# A minibinder against a Blautia amino acid-binding protein

The starting design was a 63-residue minibinder with an N-terminal loop and two helices. The loop lay against the target's strands, and the second helix ran across its surface, supplying most of the contacts. The target was an amino acid-binding protein from Blautia, possibly a single domain of it.

Target sequence: MFIEQLSIFLENRPGKLKGIADALKENQINIISLGLSDTTDYGIARMIVSDSARAKQVLLEKGYTAVLTPVLVVELQQEVGALSRIMDTLSAKGLNLEYMYALVTGKEGGAMVVKTSDQARTYQTLKDAGMKMFSEEELNDLKK

Starting binder: SLFYELQPGMSIDEHLAEVRRRREEAERRYERAEREGDEEEMFYYEVALQNLEYWERFLESQQ

This is the structural model for those sequences.
Amino acid sequence: MFIEQLSIFLENRPGKLKGIADALKENQINIISLGLSDTTDYGIARMIVSDSARAKQVLLEKGYTAVLTPVLVVELQQEVGALSRIMDTLSAKGLNLEYMYALVTGKEGGAMVVKTSDQARTYQTLKDAGMKMFSEEELNDLKK
Amino acid sequence: SLFYELQPGMSIDEHLAEVRRRREEAERRYERAEREGDEEEMFYYEVALQNLEYWERFLESQQ
């Protein structure tokens, strides 16, 4: 149903992202996708990884502040109207988008990480609208 | 932030303009990091550029 997004607080320090990526790679954890969200250059890194519970533990042991957040990963077709359709669908149900960012995997087909004010209702709403949402297994296959 | 998250209430053209603006800034910062030999900032802005290039292609498909 939901994907566990890894969120790491970067404390506005340059270069921390590489150290985080290196630590995960050293521990055999793949970064499927990476995004940042903040009002500064170095705010909060948001990641989809192959083993989120272990990733959180590794990063906590290295002194990072890391949390897991349930999110949806939604397929958006690269065709006219796909973005408008998901936005209209959410709006029609009064679901407030907290954030949406691209899942950058090197594959075509488009996938977006979606977080709203009511994730369970969002899941059902998007499912009823016929939108594909990725499982953890499917996301791990995308990194190929 | 130079990474892009969708901003509600914007048109496709407005999204694309902002993504392009951020890509240009990320390119400038990558070039600076490269001149300074700053591998950590090069990595950061390379990831940002991958993010922005994907968004640019996706938004162009929505026009």

All structures and binding effects here were computed, not measured. Each variant was built on the best design so far, the incumbent, and compared with it. Mutated residues belong to the binder, and the partners they contact belong to the target.

## The second helix and the N-terminal loop

The first variant changed arginine 29 to histidine, glutamate 40 to methionine, glutamate 41 to glutamine and leucine 59 to tyrosine. Glu40 had rested on Gly15 and Lys18, and Glu41 had hydrogen-bonded to Tyr42; the others contributed little contact. It scored far below the incumbent, with no reliable pose. Removing two acids near target Lys18 may have hurt.

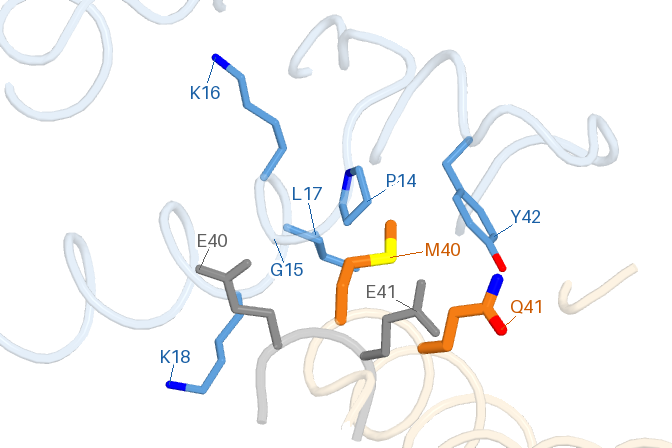
Glutamate 40 to methionine and glutamate 41 to glutamine near target Gly15, Lys18 and Tyr42, with old side chains gray, new ones orange and target residues blue. In every panel, a dashed line is a polar contact in that particular model; the discussion ignores those that don't recur across predictions.

Next came phenylalanine 3 to leucine and tyrosine 54 to phenylalanine, at sites touching Gly35 and Leu36, and Ala102 and Val104, respectively. The modelled interaction got weaker. Both replacements reached additional partners, but binder Phe58 lost Gln78 and Met112, which perhaps outweighed those gains.

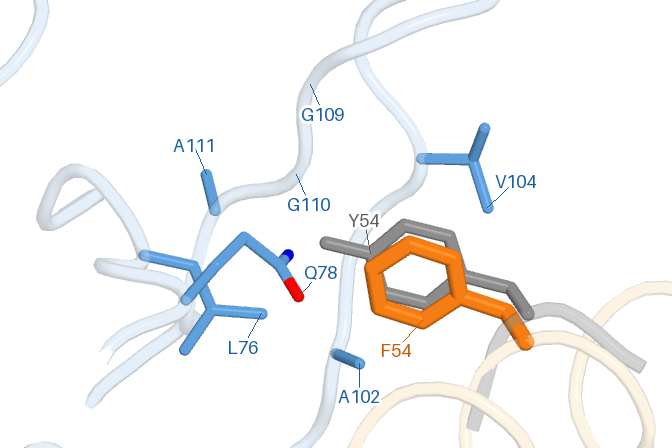
Tyrosine 54 to phenylalanine beside target Leu76, Ala102 and Val104.

Glutamate 5 to arginine and leucine 6 to serine were combined with phenylalanine 43 to isoleucine and phenylalanine 58 to leucine. Glu5 had formed a salt bridge with Arg46, Leu6 had nestled against Leu83, Met87 and Met100, and the rings had covered patches around Leu17 and Leu76. Predicted binding fell sharply, and no dependable pose emerged. Charge repulsion and reduced hydrophobic burial were both plausible causes.

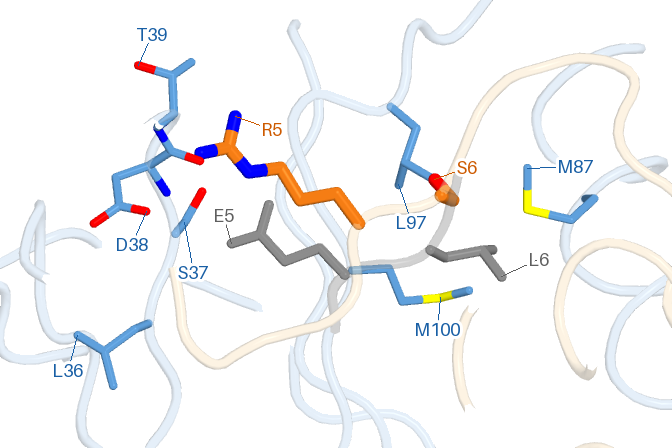
Glutamate 5 to arginine and leucine 6 to serine, overlaid on the earlier pose near target Ser37, Met87 and Met100.

Another variant revisited those loop contacts with phenylalanine 3 to methionine, glutamate 5 to aspartate and leucine 6 to tyrosine. It scored level with the incumbent. Asp5 kept the salt bridge but lost Ser37, while Met3 and Tyr6 retained their predecessors' partners, suggesting some tolerance when charge and bulk were preserved.

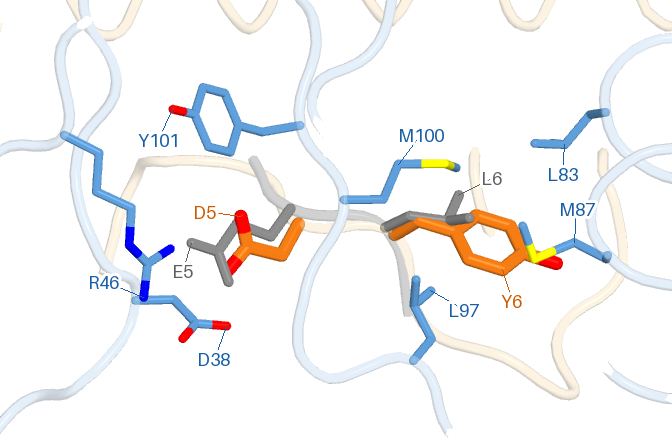
Leucine 6 to tyrosine and glutamate 5 to aspartate near target Arg46, Met87 and Met100.

Leucine 6 to phenylalanine, in the Met87 pocket, was paired with asparagine 51 to glutamine, where the old residue only grazed Leu34, Ala102 and Val104. The prediction hardly moved. Phe6 added Leu97, and the longer Gln51 hydrogen-bonded to the backbones of Leu34 and Ala102, without evident benefit.

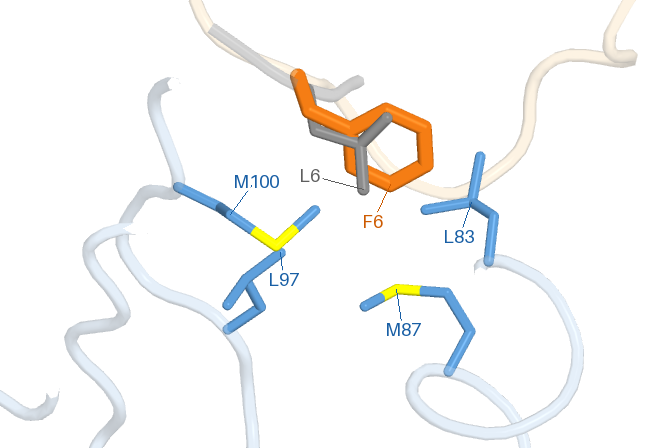
Leucine 6 to phenylalanine among target Leu83, Met87, Leu97 and Met100.

Glutamine 7 to histidine and glutamine 50 to lysine altered one residue with no lasting contact and one that brushed Val104. This pair came out behind in the prediction. Neither replacement engaged the target, so the contacts left the loss unexplained.

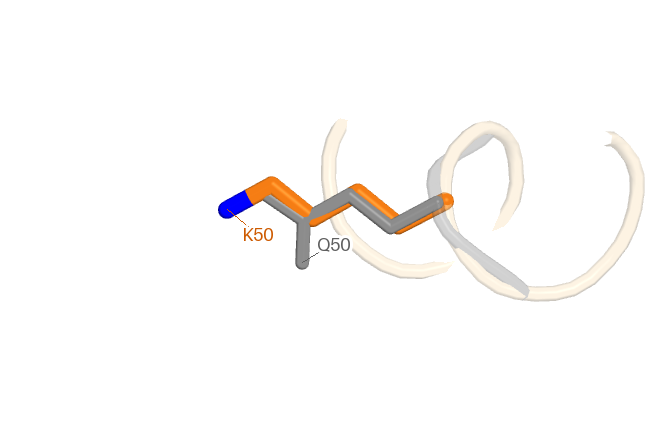
Glutamine 50 to lysine, with no target residue close enough to draw.

## The Leu34 strand and its surroundings

Leucine 6 to phenylalanine and asparagine 51 to glutamine returned, alongside histidine 15 to asparagine and valine 47 to alanine. His15 had skimmed Leu83, and Val47 had leaned on Leu34. The variant was predicted to bind more tightly, and all four mutations were carried forward. Ala47 still touched Leu34, Asn15 made no steady contact, and Gln51 again bridged two backbone segments. Since the first pair had been neutral alone, the added pair apparently mattered, perhaps by letting the helices settle closer.

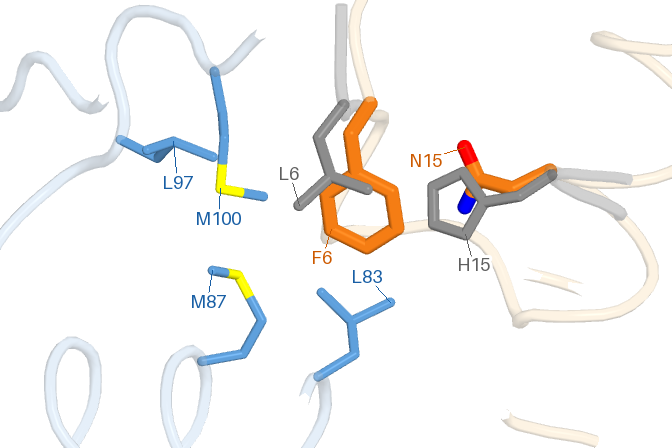
Leucine 6 to phenylalanine and histidine 15 to asparagine near target Leu83, Met87 and Met100.

Alanine 47 to serine, glutamine 51 to histidine and tyrosine 54 to phenylalanine then changed the contact with Leu34, that backbone bridge, and the ring over Ala102, Val104 and Met112. The modelled interaction became much weaker. Ser47 and His51 made only glancing contact, and Phe54 exchanged Met112 for Gly110. Losing the bridge probably contributed.

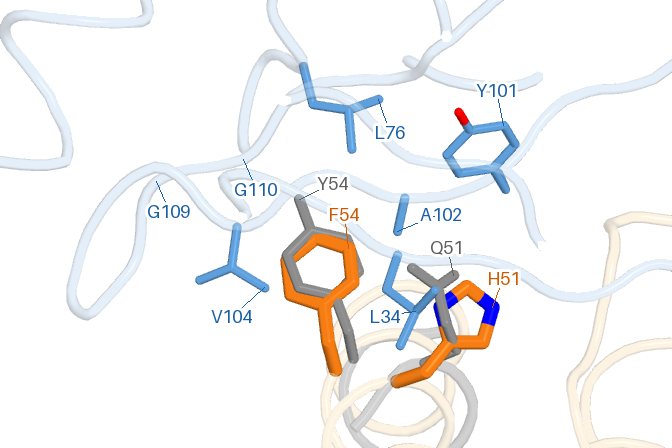
Tyrosine 54 to phenylalanine and glutamine 51 to histidine near target Leu34, Ala102 and Val104.

Phenylalanine 6 to tryptophan, glutamate 40 to asparagine and glutamine 62 to phenylalanine affected the Met87 pocket, the Lys18 contact, and hydrogen bonds to the backbones of Glu79, Ala82 and Leu83. The variant fell far behind, and its pose was uncertain. A phenyl ring cannot replace an amide's hydrogen bonds, though any of the three could have been responsible.

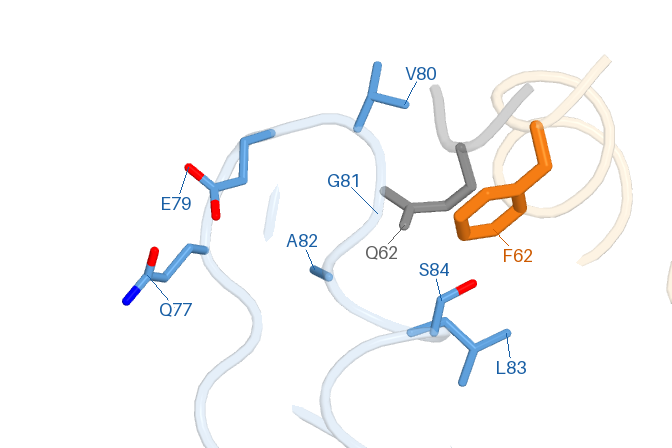
Glutamine 62 to phenylalanine beside target Glu79, Ala82 and Leu83.

Phenylalanine 43 to tyrosine and tyrosine 44 to valine changed neighbors that had covered Leu17, Lys18 and Ala21, and Pro14, Leu17 and Leu36, respectively. Predicted binding strengthened, making this the incumbent. Tyr43 added Leu34, Val44 kept only Leu17, and binder Glu40 gained a hydrogen bond to the Leu17 backbone, although Gln51 lost its bond to Leu34. The smaller valine may have allowed a closer approach.

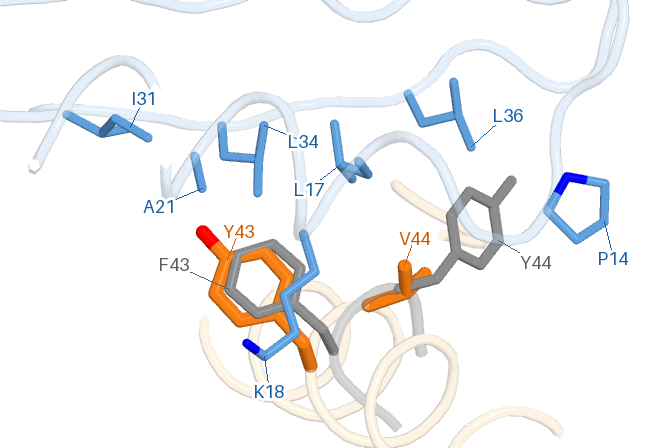
Phenylalanine 43 to tyrosine and tyrosine 44 to valine around target Leu17, Ala21 and Leu34.

## The Ala102 surface and the Lys18 helix

Tyrosine 43 to phenylalanine, on the Leu17 patch, and glutamine 50 to lysine, at the edge of Val104, accompanied glutamine 51 to asparagine and tyrosine 54 to phenylalanine, both over Ala102. The result scored below the incumbent. Asn51 kept the backbone bond but lost its packing, Phe54 shifted toward Leu76, and binder Ser61 let go of Gln78 and Val80. Every variant with Phe54 had fallen behind, hinting that the hydroxyl helped, though this was never isolated.

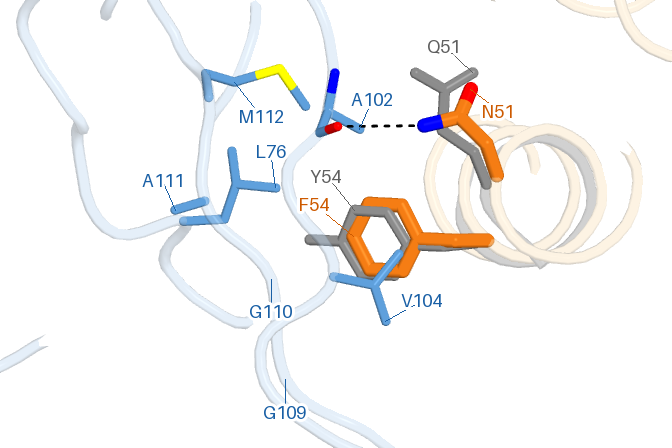
Tyrosine 54 to phenylalanine and glutamine 51 to asparagine near target Leu76, Ala102 and Val104.

The next variant comprised proline 8 to phenylalanine, glutamate 40 to aspartate, phenylalanine 58 to tryptophan and glutamine 62 to arginine. The old residues had touched Leu97, the Leu17 and Lys18 backbones, the Leu76 patch and the backbone around Ala82, respectively. It came out far behind and could not be placed with confidence. The larger side chains may have crowded the interface.

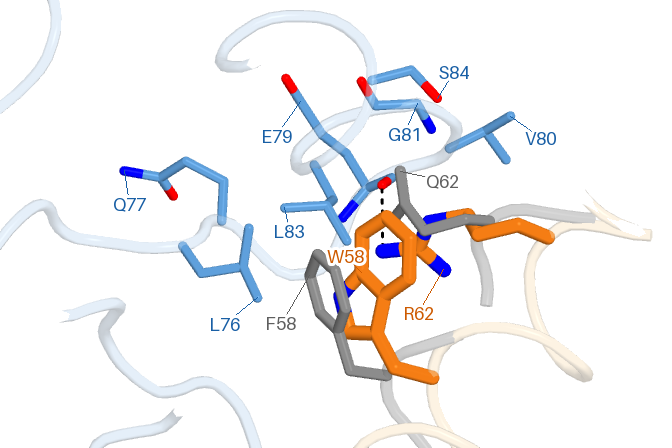
Glutamine 62 to arginine and phenylalanine 58 to tryptophan near target Leu76, Val80 and Leu83.

Glutamate 25 to isoleucine, away from the interface, joined tyrosine 43 to phenylalanine on the Leu17 patch and glutamine 50 to lysine beside Val104. The modelled interaction got stronger, and all three were kept. Their contacts were unchanged and offered no explanation. The gain did suggest that the hydroxyl at binder position 43 was dispensable and that Lys50 was not inherently harmful.

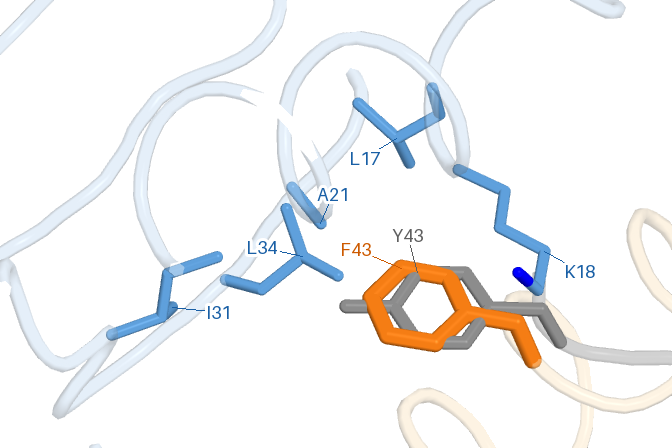
Tyrosine 43 to phenylalanine against target Leu17, Lys18, Ala21 and Leu34.

Glutamate 5 to tyrosine, at the Arg46 salt bridge, came with glutamate 39 to aspartate and glutamate 40 to aspartate, both on Lys18, and arginine 57 to lysine, loosely beside Gln78. Predicted binding stayed about the same. Tyr5 hydrogen-bonded to Arg46 and lay against Ser37, Tyr99 and Tyr101, possibly offsetting the backbone bonds that the shorter Asp40 lost.

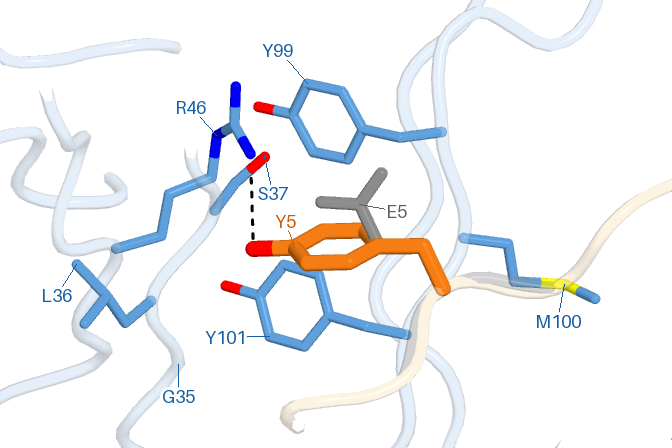
Glutamate 5 to tyrosine near target Ser37, Arg46, Tyr99 and Tyr101.

## The binder's ends and aromatic contacts

Serine 1 to tyrosine, phenylalanine 3 to tyrosine and serine 61 to asparagine touched both ends of the binder. Ser1 had bonded to Leu36 and Asp38, Phe3 had covered Leu34 through Leu36, and Ser61 had packed against Gln78 with a backbone bond to Val80. The variant was predicted to bind far more weakly. Tyr3 reached Arg46 but left Leu34, and the hydrogen bonds at both serine positions vanished, perhaps because larger residues fitted poorly.

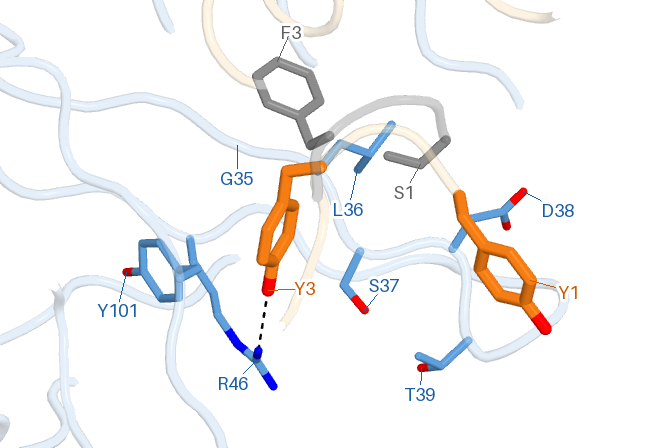
Phenylalanine 3 to tyrosine and serine 1 to tyrosine near target Leu36, Asp38 and Arg46.

Phenylalanine 3 to tyrosine recurred with serine 61 to threonine, at the same contacts, and glutamine 63 to glutamate, which changed a residue grazing Val80. The prediction again dropped steeply. Tyr3 lost Leu34, Thr61 lost the Val80 bond, and Glu63 found no partner. The first two losses were shared with the previous variant, so either could have mattered.

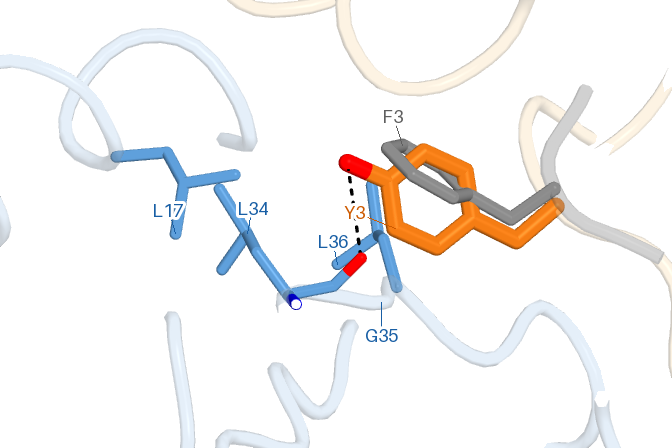
Phenylalanine 3 to tyrosine beside target Leu34, Gly35 and Leu36.

Phenylalanine 6 to tyrosine, glutamate 40 to methionine and phenylalanine 58 to methionine involved the Met87 pocket, the Leu17 and Lys18 backbone bonds, and the patch of Leu76, Leu83 and Met112. This scored far below the incumbent. Tyr6 preserved its contacts, whereas Met40 lost the hydrogen bonds and Met58 lost Met112, making the methionines the likelier causes.

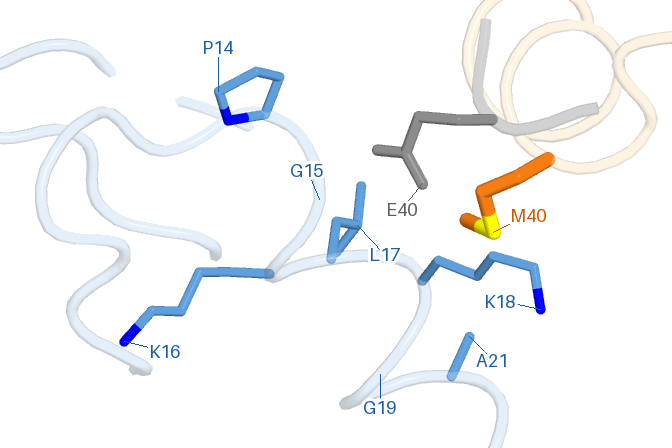
Glutamate 40 to methionine near target Gly15, Leu17 and Lys18.

Phenylalanine 43 to tryptophan and lysine 50 to tyrosine enlarged residues on the Leu17 patch and at the fringe of Val104. Modelled binding weakened greatly. Trp43 kept the same partners and Tyr50 settled on Val104, but binder Glu39 lost Lys18 and Glu40 lost its backbone bonds. The extra bulk may have pushed that end of the helix away.

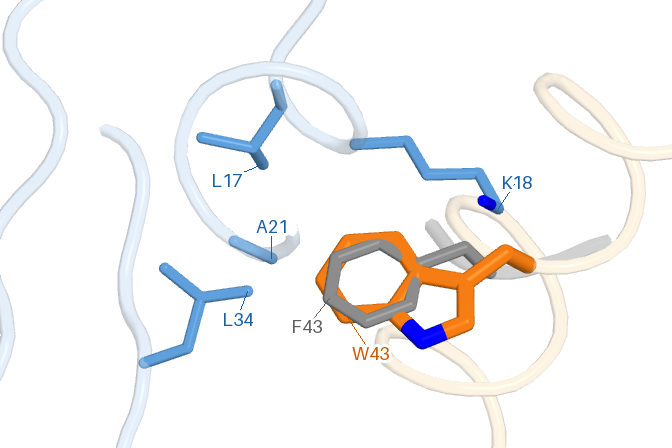
Phenylalanine 43 to tryptophan against target Leu17, Lys18, Ala21 and Leu34.

Phenylalanine 6 to aspartate, tyrosine 54 to histidine and glutamine 63 to arginine replaced residues in the Met87 pocket, over Ala102, Gly109 and Gly110, and near Val80. The variant finished far behind, without a credible pose. Placing a charge among leucine and methionine side chains was the most likely problem.

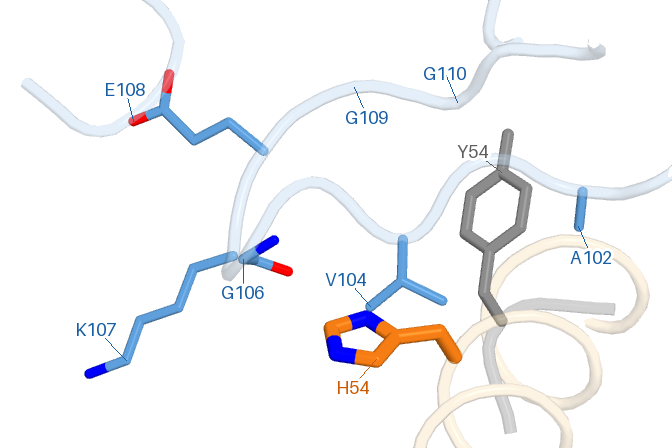
Tyrosine 54 to histidine near target Ala102, Gly109 and Gly110.

## The whole interface

The best design was the variant that introduced Ile25. It scored far above the start, with a confidently predicted interface, and differed at binder residues Phe6, Asn15, Ile25, Val44, Ala47, Lys50 and Gln51.

Final binder: SLFYEFQPGMSIDENLAEVRRRREIAERRYERAEREGDEEEMFVYEAALKQLEYWERFLESQQ

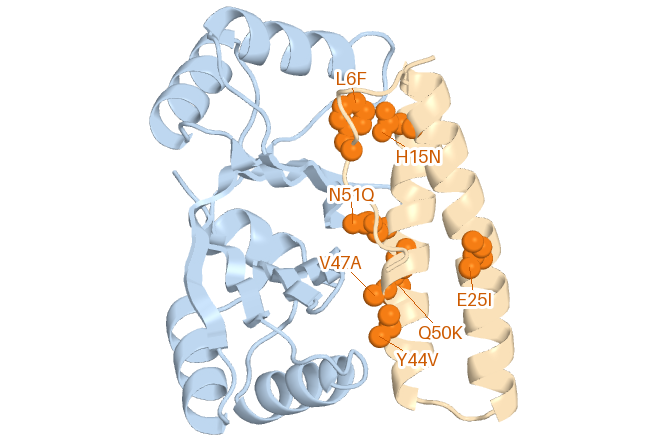
The final complex, with the target pale blue, the binder pale orange and side chains that differ from the start as orange spheres.

The predictions favored hydrophobic anchors of moderate size, although no mutation was tested alone. Binder position 6 suited phenylalanine, leucine or tyrosine against target Leu83, Met87 and Met100. The best design had phenylalanines at 3, 43 and 58, on target Leu34 to Leu36, the Leu17 patch and the Leu76 patch, with Tyr54 and the never-varied Trp55 over target Ala102. Smaller side chains at 44 and 47 accompanied gains.

The favored polar residues reached the target's backbone: binder Ser1 at Leu36, Glu40 at Leu17 and Lys18, Gln51 at Ala102, and Gln62 around Ala82. Position 5 accepted an acid or tyrosine facing target Arg46. The predictions argued against small polar or charged residues at 6, tryptophan at 6, 43 or 58, uncharged residues at 40, tyrosine at 3, anything larger than serine at 61, and replacing Tyr54 or Gln62.